The target is a DUF2442 domain-containing protein from Chloroflexota.

Target sequence: MVWIVDAKYVKDYQIWLRFNDNTEKIIDFKQKIFSENRRIFMPLKDMEYFKQVFLNRDSDTIQWPNGADIAPETLYGWQPIPVLQREPAM

Starting binder sequence: MSLRKLLRIFLYYIAAKKGGDPAELISEVYSVLYESDSEDSEEKRKSRLVDFLKRMLDALGFDGEKFARRVENVSREGLAFALYRFVRENQ

A model of the two together, with the target as the first chain:
């Protein structure tokens, strides 16, 4: 069973996570957020709101003030940004 | 302990007994939980979760209708433990 033991906002739509197995990853949420249509997640499109992410110690996952959260198992399965992430050709 | 955390714990138990990926089961349950509307009653939120758990139990070879009847008087907050007891007793 996996859960989040620490989390920090990094920049843009990126959050650093550490799991109970000491795995660390930075996940870029931008694509997930901007493709999301469920009402509880809509405020996350505003970066100032997204920055308000916190670790809920009762549920052991990240959460936003309106109650939006993501299962630790879902986050554990998402691909992190590479340590030496190439900047996109944009 | 939150409903979300209890559901995760017991879905690991169910996956261990029936085979499968607990992360997939958890993703499906969370999708149901995200369907909350600010106007939804607690009874409606419970009904959506029960309907999903019934279908999941049927797919895993349990009698999902029996589960649904057993939880008619169980609060939404109690559904995770009810699921665990049902699976343990009907294996």
């Amino acid at each position: 069973m996996v859960w989040i033991v620490d989390a920090k906002y990094v920049k843009d739509y990126q959050i650093w996570l550490r799991f109970n197995d000491n795995t660390e990853k930075i996940i870029d949420f931008k694509q997930k957020i901007f493709s999301e249509n469920r009402r509880i997640f809509m405020p996350l499109k505003d970066m100032e709101y997204f920055k308000q992410v916190f670790l809920n110690r009762d549920s052991d996952t990240i959460q936003w003030p309106n109650g939006a959260d993501i299962a630790p198992e879902t986050l554990y399965g998402w691909q992190p940004i590479p340590v030496l992430q190439r900047e996109p050709a944009m | 302990m939150s409903l979300r955390k209890l559901l995760r714990i017991f879905l690991y138990y169910i996956a261990a007994k029936k085979g499968g990926d607990p992360a997939e089961l958890i993703s499906e349950v969370y999708s149901v939980l995200y369907e909350s509307d600010s106007e939804d009653s607690e009874e409606k939120r419970k009904s959506r979760l029960v309907d999903f758990l019934k279908r999941m139990l049927d797919a895993l070879g349990f009698d999902g209708e029996k589960f649904a009847r057993r939880v008619e008087n169980v609060s939404r907050e109690g559904l995770a433990f009810a699921l665990y007891r049902f699976v343990r007793e009907n294996q």

All structures and outcomes here are computed, with none measured in the laboratory.

Problem: What happens on changing the binder's serine 38 to glutamate and phenylalanine 52 to arginine?

Solution: The pair is predicted to weaken binding. Neither original residue, in helices 2 and 3 respectively, steadily touches the target, and the candidate cannot be placed reliably, so contacts offer no explanation.

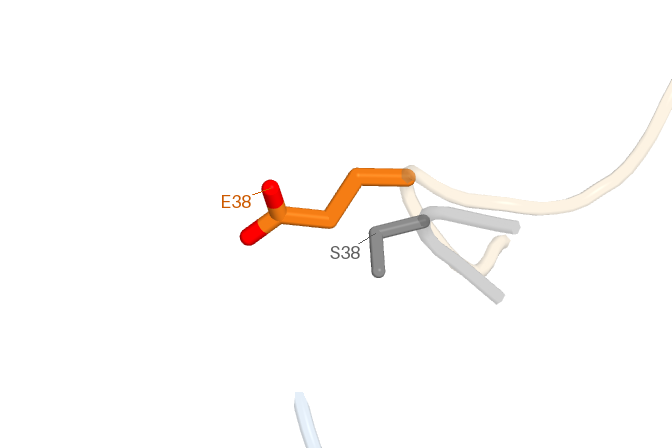
Serine 38 to glutamate, old side chain gray and new orange; target residues, otherwise blue, are too distant to appear. Dashes in these pictures mark polar contacts in a single prediction; the text follows the consensus of the predictions, so the two can differ.

Problem: How does the starting binder respond to tyrosine 12 to glutamate and tyrosine 34 to leucine?

Solution: Predicted binding diminishes sharply. Tyr12, in helix 1, rests against target Met1 and hydrogen-bonds to target Glu73, which a glutamate might repel. Tyr34, in helix 2, lies against target Arg38, Phe41 and Asp69, making a backbone hydrogen bond to Asp69 that leucine cannot supply. The new arrangement is uncertain.

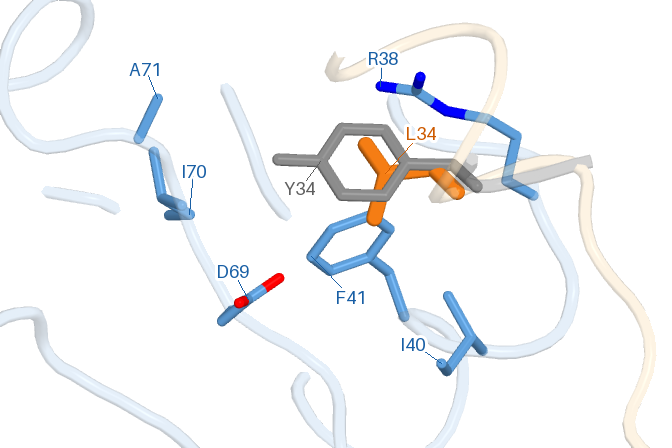
Tyrosine 34 to leucine, with target Arg38, Phe41 and Asp69.

Problem: What about arginine 8 to phenylalanine with tyrosine 34 to alanine?

Solution: This is computed to be highly unfavorable, and no dependable complex emerges. Helix 1's Arg8 forms a salt bridge with target Glu73 and a hydrogen bond to target Val2's backbone. Phenylalanine can make neither, while alanine removes the Tyr34 ring; either loss could matter.

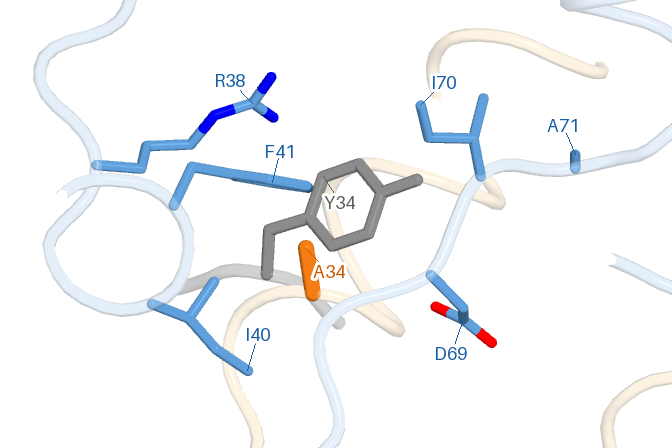
Tyrosine 34 to alanine, with target Arg38, Phe41 and Asp69.

Problem: What follows from serine 27 to threonine and serine 38 to glutamate, both in helix 2?

Solution: They are predicted to boost binding, and both carry forward. Ser27 only grazes target Thr74, whereas Thr27 hydrogen-bonds to it, perhaps because branching steadies the hydroxyl. Glu38 adds a hydrogen bond to target Arg39's backbone. Either may contribute.

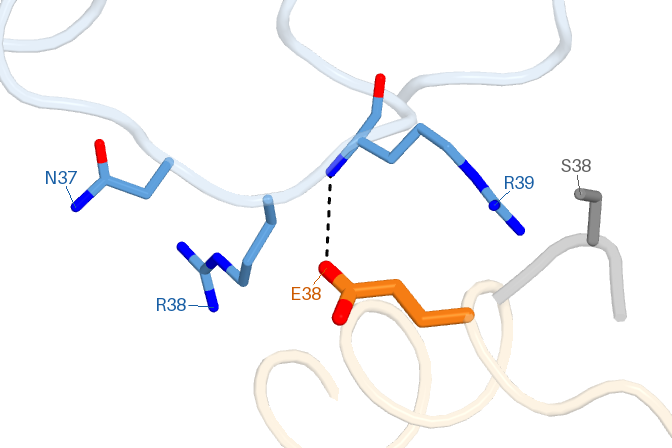
Serine 38 to glutamate, with target Asn37, Arg38 and Arg39.

Problem: How does this design take tyrosine 34 to threonine and glutamate 35 to aspartate?

Solution: Binding is predicted to weaken greatly. Thr34 touches target Ile40 and Phe41 but lacks tyrosine's bond to target Asp69's backbone. Asp35 contacts target Arg38 more than Glu35 does, apparently without compensating.

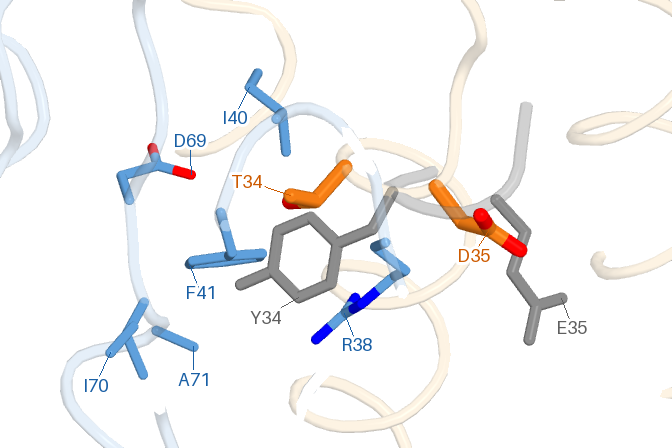
Tyrosine 34 to threonine and glutamate 35 to aspartate, with target Arg38, Phe41 and Asp69.

Problem: What if two acids trade lengths, glutamate 35 to aspartate and aspartate 37 to glutamate?

Solution: The trade is computed to be very unfavorable. Position 37 exchanges a backbone hydrogen bond to target Arg39 for packing and a salt bridge, while position 35 still skims target Arg38. Binder Arg8 loses its packing against target Met1, a possible cost.

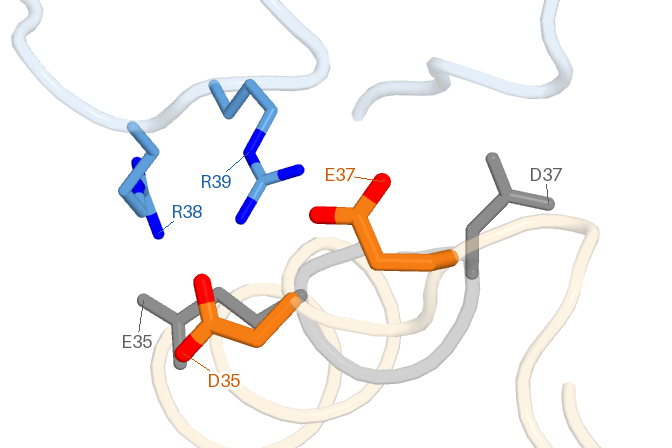
Glutamate 35 to aspartate and aspartate 37 to glutamate, with target Arg38 and Arg39.

Problem: How do serine 31 to aspartate, in helix 2, and valine 87 to alanine, in helix 5, fare?

Solution: They are predicted to diminish binding substantially. Position 31's hydrogen bond to target Arg38 becomes a salt bridge, and position 87 stays off the interface. Target Asp69 gains a hydrogen bond from binder Tyr34 but loses packing from binder Arg4. These mixed changes leave the drop unexplained.

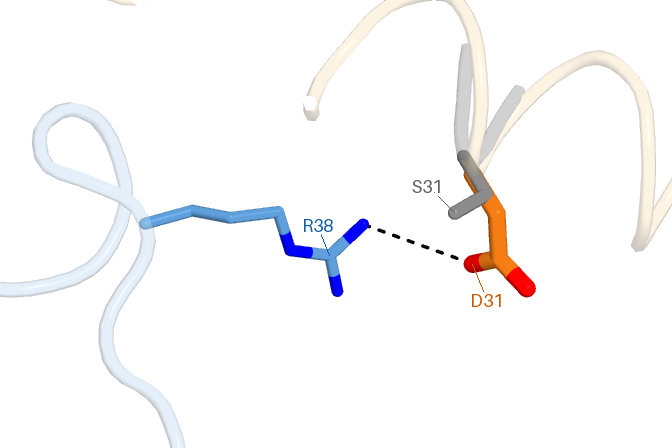
Serine 31 to aspartate, with target Arg38.

Problem: What comes of lysine 5 to serine and glutamate 38 to valine?

Solution: Predicted binding weakens severely, and the binder's placement becomes uncertain. Serine removes a helix 1 positive charge near target Asp58 and Asp60, and valine's side chain cannot hydrogen-bond to target Arg39. Either might be responsible.

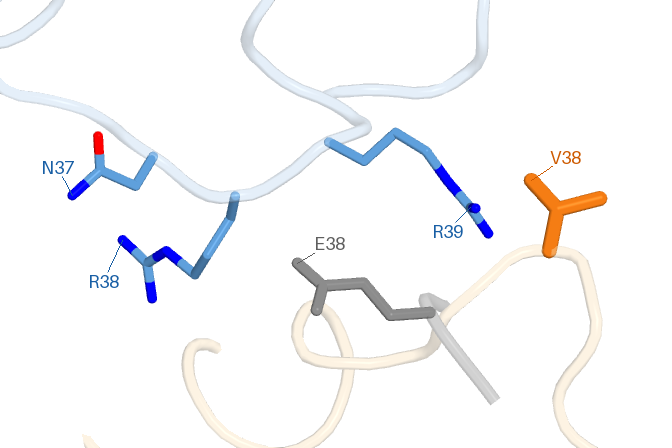
Glutamate 38 to valine, with target Asn37, Arg38 and Arg39.

Problem: What about glutamate 35 to leucine with aspartate 37 to glutamine?

Solution: This candidate is computed to be unfavorable. Leu35 settles against target Arg38, but Gln37 gives up the backbone bond to target Arg39 and merely brushes target Ile40. Removing two acids beside arginines may also reduce attraction.

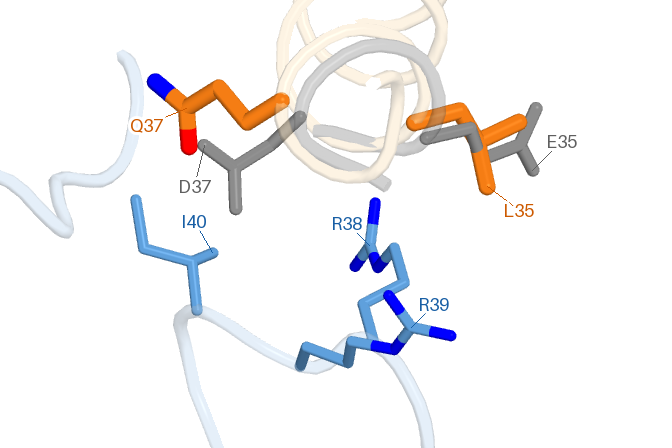
Glutamate 35 to leucine and aspartate 37 to glutamine, with target Arg38, Arg39 and Ile40.

Problem: Where do tyrosine 12 to leucine and glutamate 35 to aspartate lead?

Solution: They are predicted to diminish binding greatly, leaving no trustworthy complex. Leucine lacks the hydroxyl for bonding to target Glu73, a plausible cost, though the shorter acid near target Arg38 may also matter.

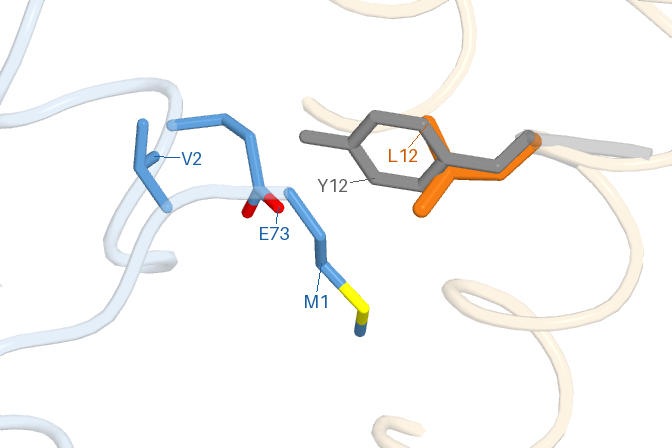
Tyrosine 12 to leucine, with target Met1, Val2 and Glu73.

Problem: What happens with serine 36 to alanine and glutamate 38 to phenylalanine?

Solution: Binding is predicted to strengthen greatly, making this the best design so far. Position 36 has no lasting target contact before or after. Phe38 replaces a hydrogen bond with packing against target Arg39 and Ile40. Covering their nonpolar surfaces probably helps, although neither mutation is tested alone.

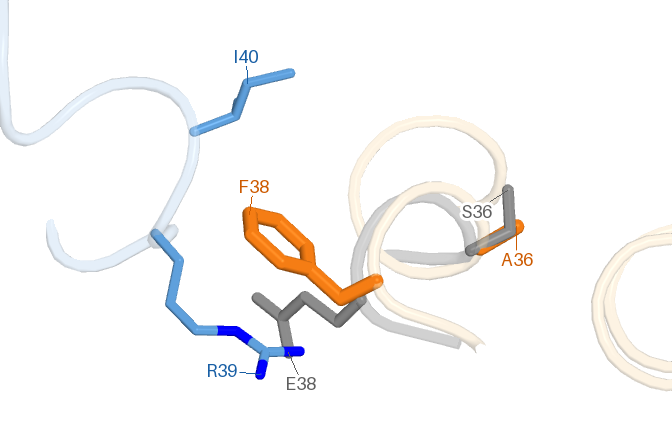
Serine 36 to alanine and glutamate 38 to phenylalanine, with target Arg39 and Ile40.

Problem: With those mutations kept, what do serine 31 to aspartate and glutamate 35 to aspartate do?

Solution: Together they are computed to be strongly unfavorable. Asp31 turns a glancing contact with target Arg38 into a salt bridge, but Asp35 loses the bridge Glu35 now makes with target Arg39, possibly through shorter reach.

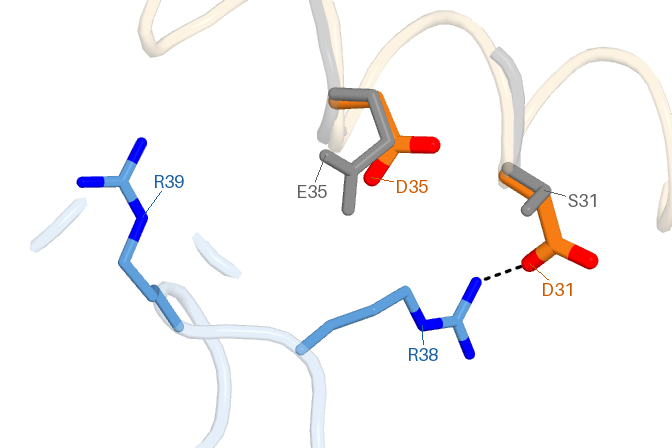
Serine 31 to aspartate and glutamate 35 to aspartate, with target Arg38 and Arg39.

Problem: How about tyrosine 34 to threonine and phenylalanine 38 to glutamate?

Solution: Predicted binding diminishes steeply. Thr34 retains target Ile40 and Phe41 but loses target Arg38 and Asp69. Glu38 substitutes a hydrogen bond to target Ile40's backbone for ring packing. Losing both rings likely leaves this patch poorly covered.

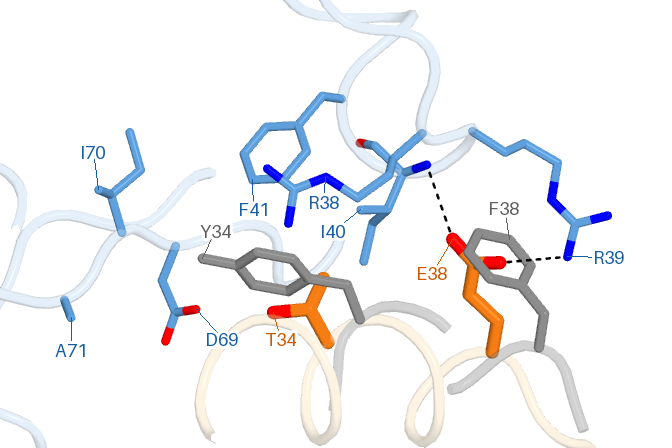
Tyrosine 34 to threonine and phenylalanine 38 to glutamate, with target Arg39, Ile40 and Asp69.

Problem: What results from isoleucine 26 to valine and glutamate 35 to aspartate?

Solution: These helix 2 mutations are predicted to weaken binding considerably. Val26 preserves contact with target Glu73, and binder Tyr30 gains contact with target Asp69. Asp35, however, loses the salt bridge to target Arg39, the likelier cause.

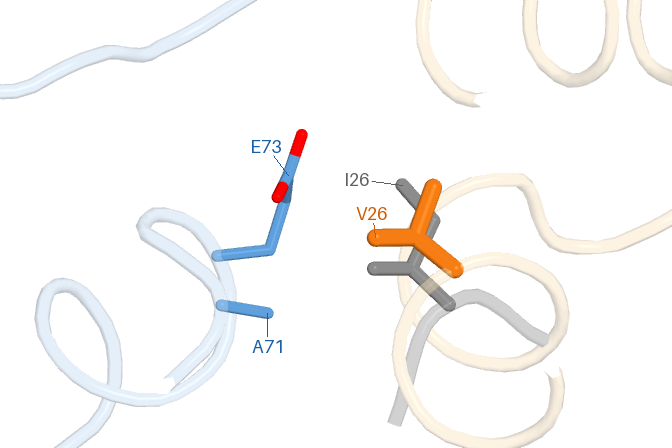
Isoleucine 26 to valine, with target Ala71 and Glu73.

Problem: What if helix 1 takes arginine 4 to lysine and lysine 5 to arginine?

Solution: The swap is computed to be highly unfavorable. Positions 4 and 5 keep their salt bridges to target Asp69 and Asp60 respectively, and binder Tyr34 gains a hydrogen bond to target Asp69. The contacts do not account for this result.

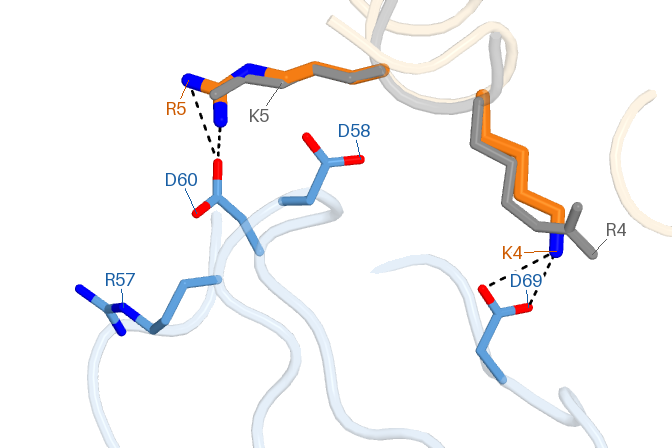
Arginine 4 to lysine and lysine 5 to arginine, with target Asp60 and Asp69.

Problem: How do serine 31 to aspartate and phenylalanine 38 to glutamate combine?

Solution: They are predicted to diminish binding sharply. Asp31 gains a salt bridge to target Arg38, and Glu38 touches and hydrogen-bonds to target Arg39, but position 38 no longer covers target Ile40. The added polar bonds seem a poor exchange.

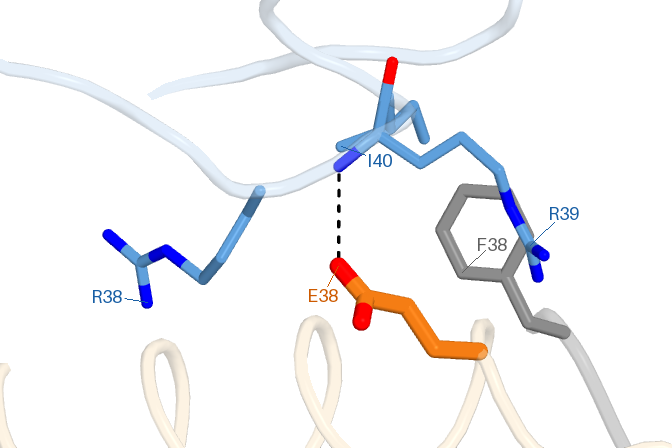
Phenylalanine 38 to glutamate, with target Arg38, Arg39 and Ile40.

The best design overall carries serine 27 to threonine, serine 36 to alanine and serine 38 to phenylalanine. Its interface is confidently modelled, and its predicted binding is far stronger than the starting design's.

Final sequence: MSLRKLLRIFLYYIAAKKGGDPAELITEVYSVLYEADFEDSEEKRKSRLVDFLKRMLDALGFDGEKFARRVENVSREGLAFALYRFVRENQ

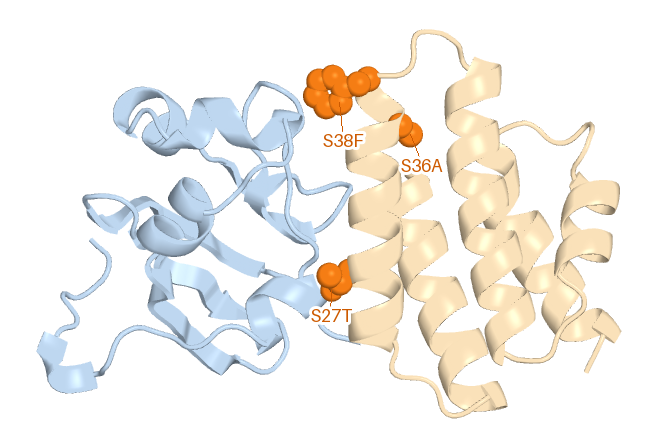
The final complex, target pale blue and binder pale orange, with side chains that differ from the start as orange spheres.

On binder helix 1, the predictions favor Arg4, Lys5 and Arg8 facing target Asp69, Asp60 and Glu73 respectively. Nonpolar Ile9 and aromatic Tyr12 cover target Met1, with Tyr12 also bonding to target Glu73.

On helix 2, they favor aromatic rings at 34 and 38 over the target's Arg38 to Phe41 stretch, with Tyr34 reaching target Asp69's backbone. A full-length glutamate at 35 pairs with target Arg39, Thr27 offers target Thr74 a hydroxyl, and Ile26 and Tyr30 add packing.

The predictions discourage replacing binder Tyr12, Tyr34 or Phe38, placing aspartate at 31 or 35, and swapping the bases at 4 and 5, though each lesson is inferred from paired mutations. Preserving a charge or adding a salt bridge does not guarantee stronger predicted binding.